# Replacements in a nanobody against ribosomal protein bL21

Target, large ribosomal subunit protein bL21 from unclassified Spirochaetota: MYAIVEIAGKQYKIEKDAKINVEKLDTGAEGTVVIDKILLYADGVDVLIGQPYLKNVNITAKVLDEVKGDKVRGIKFGKRKRHERTLGHRQTYSRILISELTVR

Starting nanobody (VHH): QVQLVESGGGLVQAGGSLRLSCAASGRTDGILIMAWFRRAPGKEREFVAAIEASNGRTYYTDSVKGRFTISRDHAKNTVSLQMNSLRPEDTAVYYCAAYVLLGPPNRVDNSWGQGTRVTVSA

In silico complex, binder last:
Amino acid sequence: MYAIVEIAGKQYKIEKDAKINVEKLDTGAEGTVVIDKILLYADGVDVLIGQPYLKNVNITAKVLDEVKGDKVRGIKFGKRKRHERTLGHRQTYSRILISELTVR
Amino acid sequence: QVQLVESGGGLVQAGGSLRLSCAASGRTDGILIMAWFRRAPGKEREFVAAIEASNGRTYYTDSVKGRFTISRDHAKNTVSLQMNSLRPEDTAVYYCAAYVLLGPPNRVDNSWGQGTRVTVSA
Repeated sequence: MYAIVEIAGKQYKIEKDAKINVEKLDTGAEGTVVIDKILLYADGVDVLIGQPYLKNVNITAKVLDEVKGDKVRGIKFGKRKRHERTLGHRQTYSRILISELTVR
Repeated sequence: QVQLVESGGGLVQAGGSLRLSCAASGRTDGILIMAWFRRAPGKEREFVAAIEASNGRTYYTDSVKGRFTISRDHAKNTVSLQMNSLRPEDTAVYYCAAYVLLGPPNRVDNSWGQGTRVTVSA
């Protein structure tokens, strides 16, 4: 069983109880988020395909924390500069746990 | 990226048959699902049929069940839609779509063909 969802402009394959990194969410690190842009749901018996989005699937995620991206830390070790530009170019992701994934 | 090219559309009389084909090229190893959608004049795009790549299971919207058959040729990375007992209401541009897993962290892309026109005359 899995769904394909859109979060912050990007699409992800998700399953219940999965932990994934997504584009940073506005809800902060400890909130609960309803995922409302659901493109597809597959349970091994049926496939539901949104046009564009499904309305009868409930997906809730818990925001666990924020994670700084895999960006170029090795490359930044080659630079000896200390400046704010380095801090401003870090990509931040929200790590979320898919806590509910149900069809009504 | 996956590129999709549809073919097989045309004009057919009600009760007739057509076979649509969709060829996938590019990075096809992550394909999860291939599907057909259609857009009738003045209407929104709607789901027609889908096939799962891993297990070959097929799914159909109610209005085409028993008339349309989706199939996949794994060796050629093609998906076909056999359309029998066609009705004027099946008149639409038919689009092939694929949902493709890109890899970590579970990113997905969906790709669409440009469409092939099917006209069913009364």

The site had two parts. The binder's CDR3 ran along the target's K10–K13 strand and reached I4 and L40. CDR1, CDR2 and framework residues F37 and F47 covered the target stretch from L40 to Q51, including nonpolar V47 and I49. Numbering is sequential along each chain, not by an antibody scheme.

None of these nanobodies was made or assayed; all structures and outcomes were computed. Each round began from the best design so far, called the template.

## Round 1: N106→G/R107→A/V108→I

In CDR3, N106 hydrogen-bonded to the target's K13 backbone, R107 lay against target K10 and Y12, and V108 touched target I4 and Q11–K13, pairing backbones with Q11. The variant ranked far worse. No reliable pose emerged, so disturbed strand pairing was only a guess.

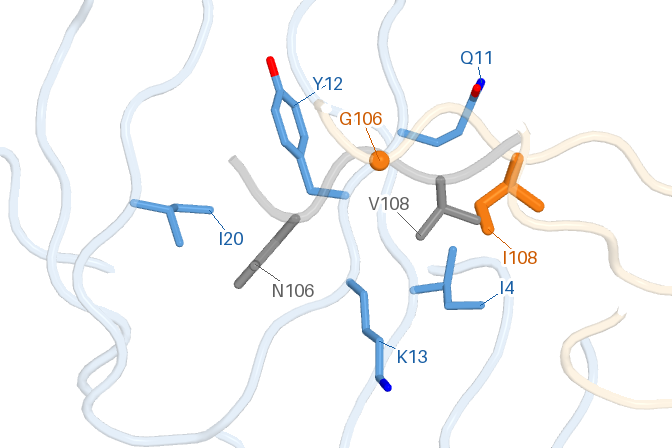
V108→I and N106→G, old side chains gray and new orange, with target I4, Q11, Y12, K13 and I20 in blue. Each close-up shows one of several predicted models, with close polar atoms joined by dashes; the discussion ignores those that don't recur across predictions.

## Round 2: I33→H/N106→Y/R107→Q

I33 in CDR1 rested on target L40 and V47, while N106 and R107 lined the target's K10–K13 strand. The predicted effect was strongly negative. The binder could not be placed with confidence, and either loop might have been responsible.

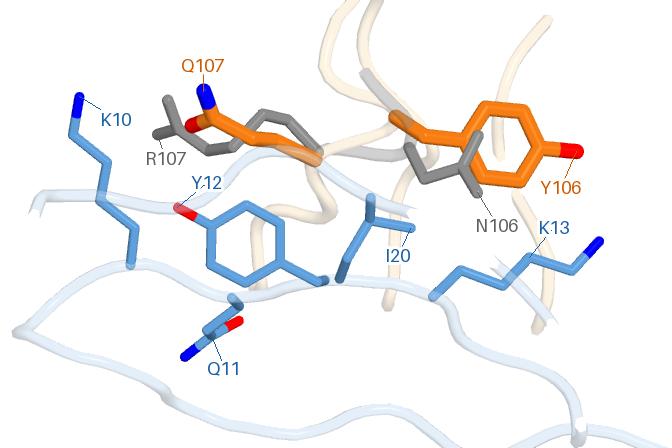
N106→Y and R107→Q beside target K10–K13 and I20.

## Round 3: P105→G

P105 in CDR3 only grazed target Y12 and N21. The glycine variant ranked better and became the template. G105 made no lasting contact, but neighbouring N106 now reached target I20. Removing the rigid proline probably let the loop settle against the target.

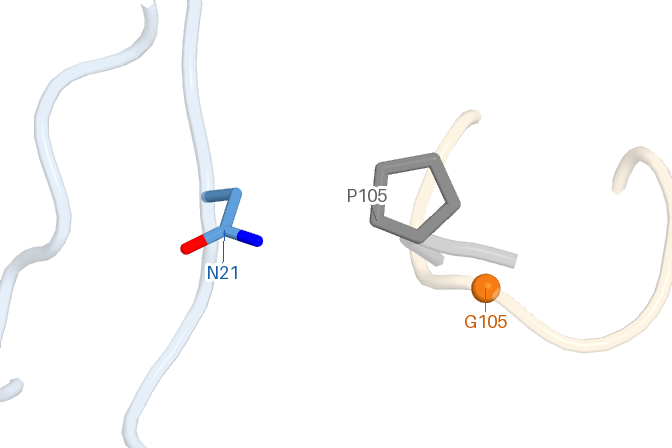
P105→G near target N21.

## Round 4: I33→E

The template's I33 leaned on target L40. With glutamate there, the nanobody was predicted to bind much more weakly. It had no dependable pose; placing a charge against a nonpolar patch was the likely cost.

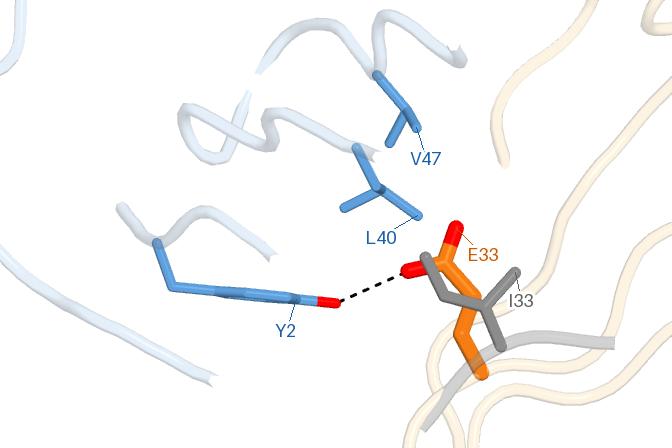
I33→E with target Y2, L40 and V47.

## Round 5: Y59→L/Y99→S/L101→V

Y59 in CDR2 covered target D46 and V47. In CDR3, Y99 covered target I4 and L40, and L101 met target K13. The combination ranked worse. L59 touched target V47 and I49, V101 kept its partner, and S99 merely brushed target I4. Losing the aromatic cover of Y99 was a plausible but unisolated cause, despite new contacts from binder L32 and N110.

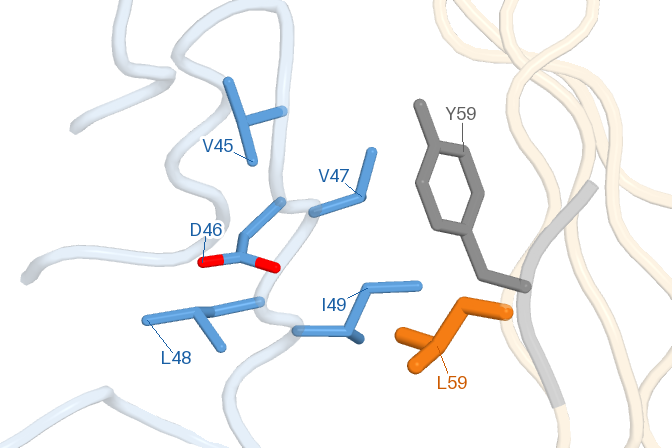
Y59→L alongside target V45–I49.

## Round 6: E52→D

E52 in CDR2 lay against target V47. Shortening it was predicted to be tolerated, and the template stayed. D52 kept the charge but had no stable contact, suggesting that the glutamate's packing had contributed little.

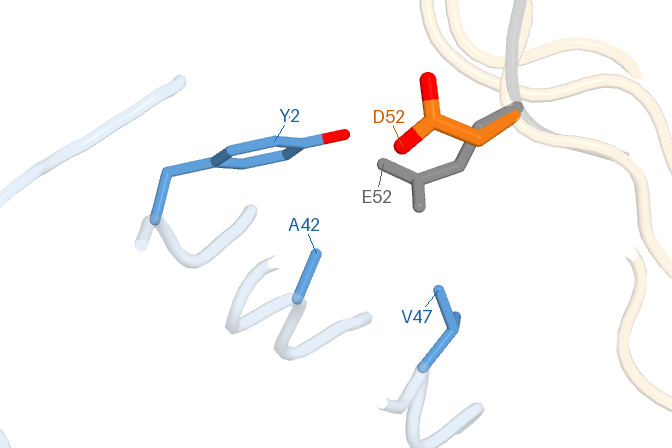
E52→D with target Y2, A42 and V47.

## Round 7: I33→N/N106→D/N110→R

Binder I33 touched target L40, N106 held target K13 and I20, and N110 in CDR3 skimmed target Q11. The result was a far poorer predicted binder. N33 hydrogen-bonded to target Y2, D106 kept its backbone pairing but lost the side-chain bond to target K13, and R110 grazed target L39. Lost nonpolar packing or aspartate's lack of a side-chain hydrogen-bond donor could have mattered.

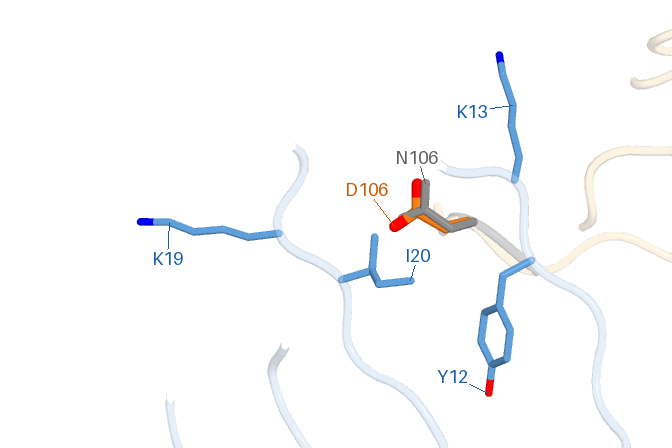
N106→D among target Y12, K13, K19 and I20.

## Round 8: I33→V

Binder I33, on target L40, was trimmed by one carbon. The ranking was essentially unchanged, and the template was retained. V33 still met L40, so a smaller branched hydrophobe apparently sufficed.

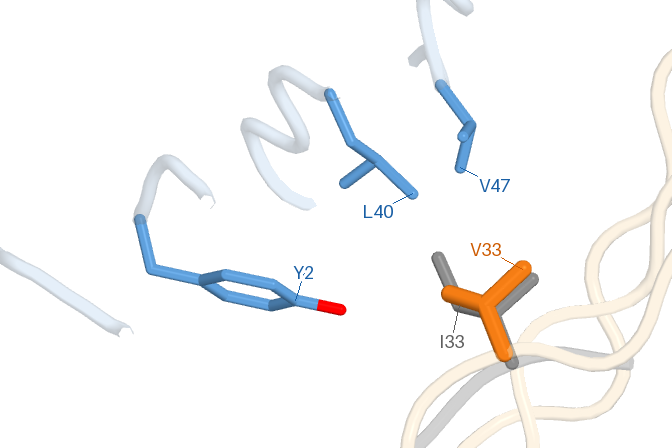
I33→V facing target Y2, L40 and V47.

## Round 9: A50→Y

A50 in CDR2 had no consistent target contact. The replacement was predicted to be damaging. Y50 bonded to the target's V47 backbone and lay against V47 and I49, while binder Y59 lost target D46 and V47. The ring probably crowded an already occupied surface.

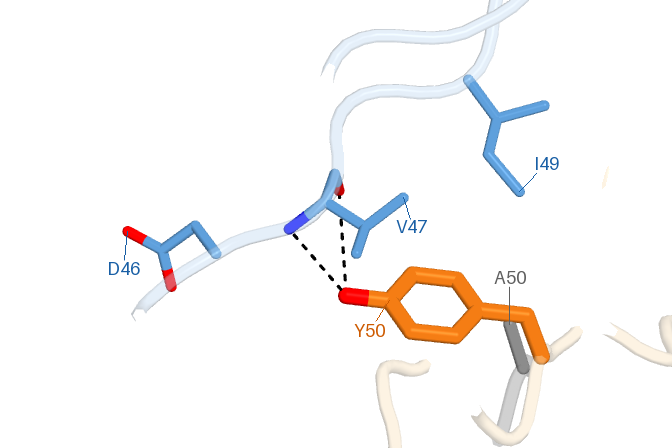
A50→Y beside target D46, V47 and I49.

## Round 10: I33→V/M34→T/N110→M

Binder I33 sat on target L40, M34 had no steady partner, and N110 brushed target Q11. The predicted effect was neutral, so nothing was kept. V33 preserved the L40 contact; T34 and M110 did not engage. Target I49 met binder A50 instead of F37, perhaps an even trade.

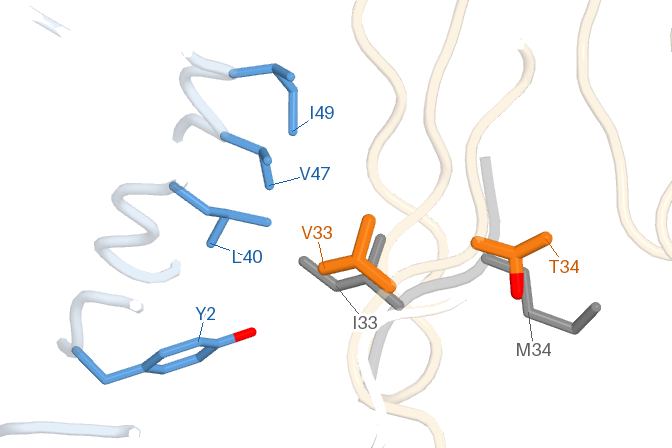
I33→V and M34→T with target Y2, L40, V47 and I49.

## Round 11: E52→R

Binder E52, against target V47, had its charge reversed. This design was predicted to bind more tightly and became the template. R52 hydrogen-bonded to the target's D43 backbone, while binder Y59 gained a bond to the target's V45 backbone and N110 one to target Q11. Arginine's reach and donor groups likely suited this loop, as might its charge near acidic target D43 and D46.

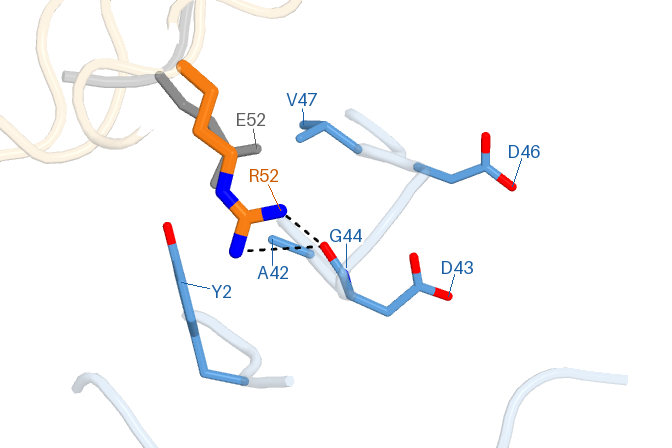
E52→R near target A42, D43, G44, D46 and V47.

## Round 12: P104→Y

P104 in CDR3 made no persistent contact. Tyrosine ranked about the same and was not adopted. It found no partner either, presumably because this position lay outside the interface.

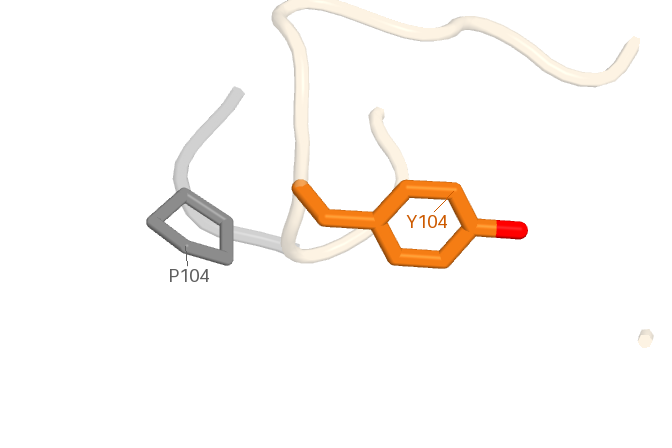
P104→Y, with the old binder overlaid on the new pose and no target residue close enough to draw.

## Round 13: I33→V/D109→E/N110→T

Binder I33 touched target L40 and V47. In CDR3, D109 grazed target Q11 and N110 made a backbone hydrogen bond to it. The set was predicted to be advantageous and was carried forward. V33 stayed on L40, E109 remained marginal, and T110 added a side-chain bond to Q11. That bond offered a likely explanation, although threonine was not tried alone.

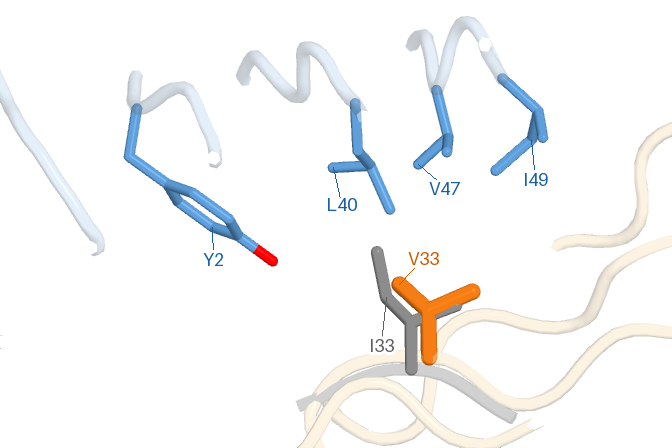
I33→V among target Y2, L40, V47 and I49.

## Round 14: L32→G/V33→I/Y59→N

L32 in CDR1 skimmed target Y2, I4 and K13, and V33 met target L40. Binder Y59 bonded to the target's V45 backbone and covered D46 and V47. The predicted effect was negative. G32 lost contact, I33 regained target V47, and N59 bonded to that residue's backbone. Glycine may have loosened CDR1, but the contacts singled out no cause.

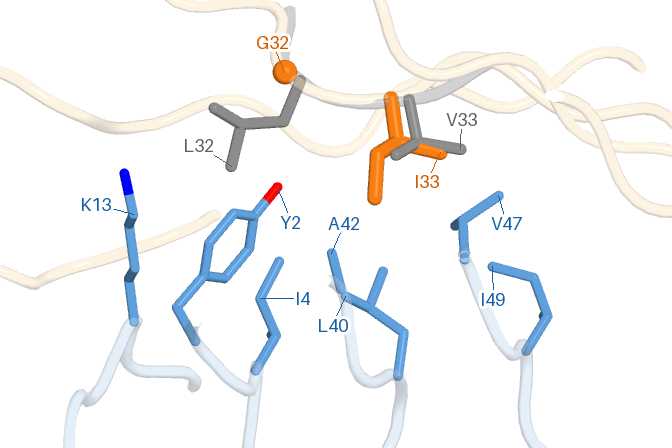
V33→I and L32→G near target Y2, I4, K13, L40 and V47.

## Round 15: R52→Y

Binder R52 bonded to the target's D43 backbone and rested on V47. Tyrosine ranked far worse. Its ring contacted target A42, G44 and V47, but the hydrogen bond and positive charge were gone. Extra packing apparently could not replace them.

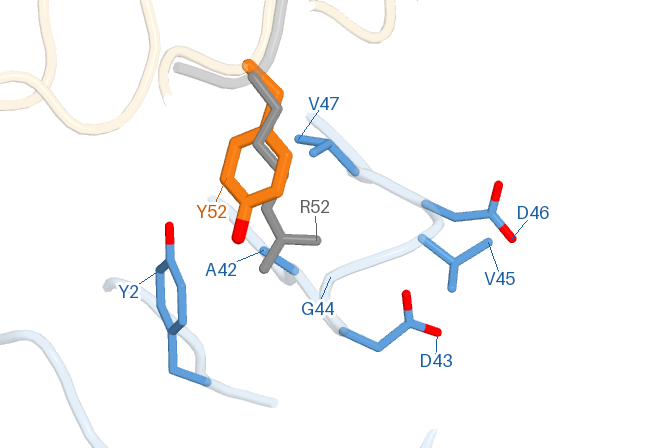
R52→Y beside target Y2 and A42–V47.

## Round 16: L32→G/R52→D/L101→W

Binder L32 lightly touched target Y2, I4 and K13, R52 held target D43 and V47, and L101 met K13. Predicted binding was much weaker. W101 spread over target Y2, I4 and K13, but G32 disengaged, D52 only grazed target Y2, and binder A50 and Y59 lost contacts. Aspartate near the acidic loop may have unsettled CDR2, though its share was not separable.

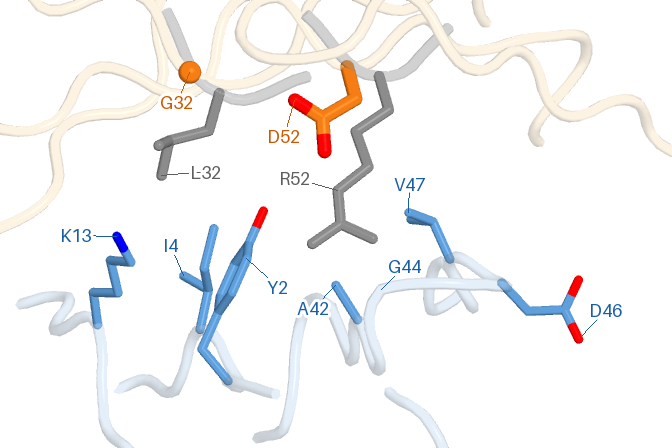
R52→D and L32→G with target Y2, I4, K13, D46 and V47.

## Round 17: L101→D

Binder L101 lay along target K13. Aspartate left the ranking level and the template unchanged. It formed a salt bridge with K13, which perhaps only repaid the lost packing and the cost of shedding water.

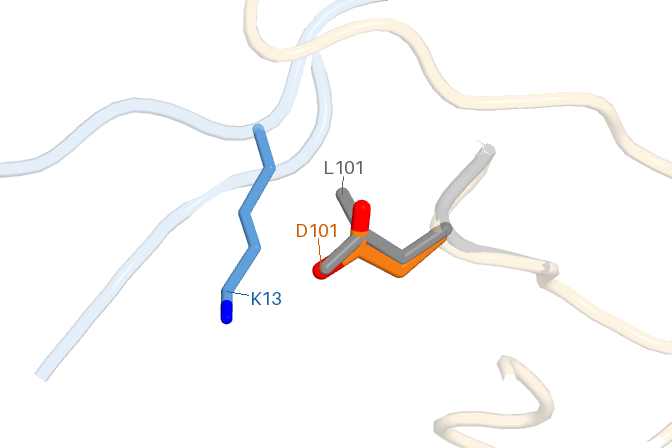
L101→D next to target K13.

## Round 18: Y59→V

Binder Y59 spanned target V45–V47. Valine gave a comparable predicted binder and was not kept. V59 retained target V47, and binder R52 and N55 gained bonds to the target's D46 and V45 backbones. These possibly offset lost framework contacts with target I49 and Q51.

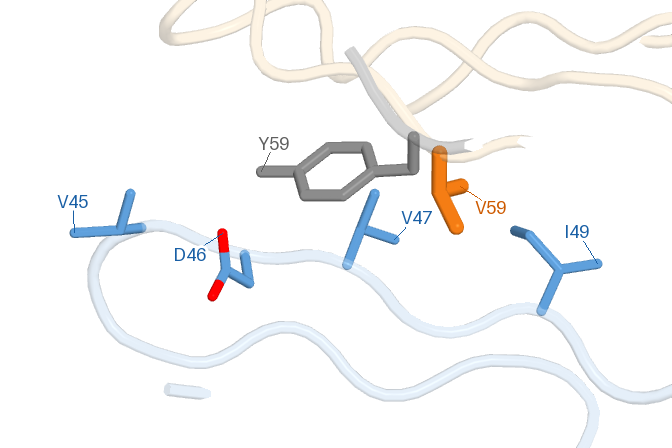
Y59→V against target V45, D46, V47 and I49.

## Round 19: Y59→S

The same tyrosine, bonded to the target's V45 backbone, gave way to serine. This was predicted to be tolerated, without displacing the template. S59 touched target V47 and bonded to its backbone, while binder V33 also reached V47. The ring therefore seemed dispensable.

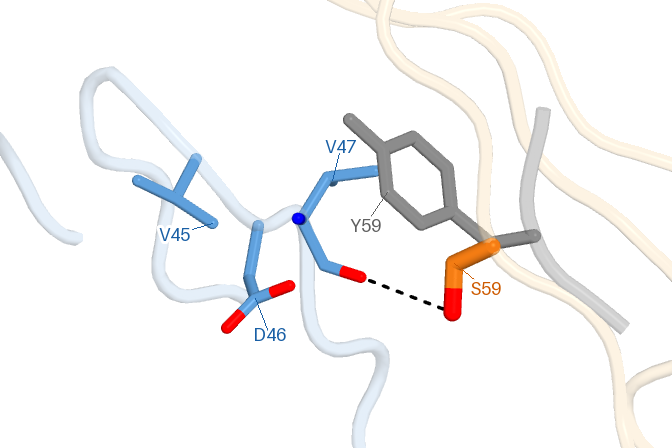
Y59→S beside target V45, D46 and V47.

## The resulting design: I33→V/E52→R/P105→G/D109→E/N110→T

The best design, from round 13, ranked far better than the start and had a confidently predicted interface.

Final sequence: QVQLVESGGGLVQAGGSLRLSCAASGRTDGILVMAWFRRAPGKEREFVAAIRASNGRTYYTDSVKGRFTISRDHAKNTVSLQMNSLRPEDTAVYYCAAYVLLGPGNRVETSWGQGTRVTVSA

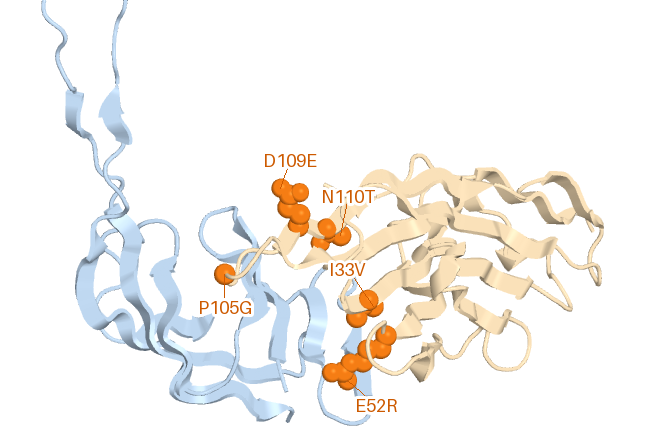
The whole final complex, target pale blue and binder pale orange, with side chains that differ from the start as orange spheres.

## What the target wanted

Along the target's K10–K13 strand, the predictions favored backbone pairing through binder N106 and V108, with glycine preferred to proline at 105 and possibly a small hydrogen-bonding side chain at 110. Every combination that altered binder 106–108 fared far worse, although none of those positions was varied alone.

Over target I4, L40, V47 and I49, they favored nonpolar cover: valine or isoleucine at binder 33, probably an aromatic at 99, and a small residue at 50. Framework F37 and F47 contacted this surface but were never varied. At the acidic loop around target D43, they favored a long, positive donor, arginine, at binder 52.

Binder positions 59, 101 and 104 accepted quite different side chains. The predictions argued against glutamate at 33, bulk at 50, an acid or tyrosine at 52 and, less certainly, other polar residues at 33 or glycine at 32.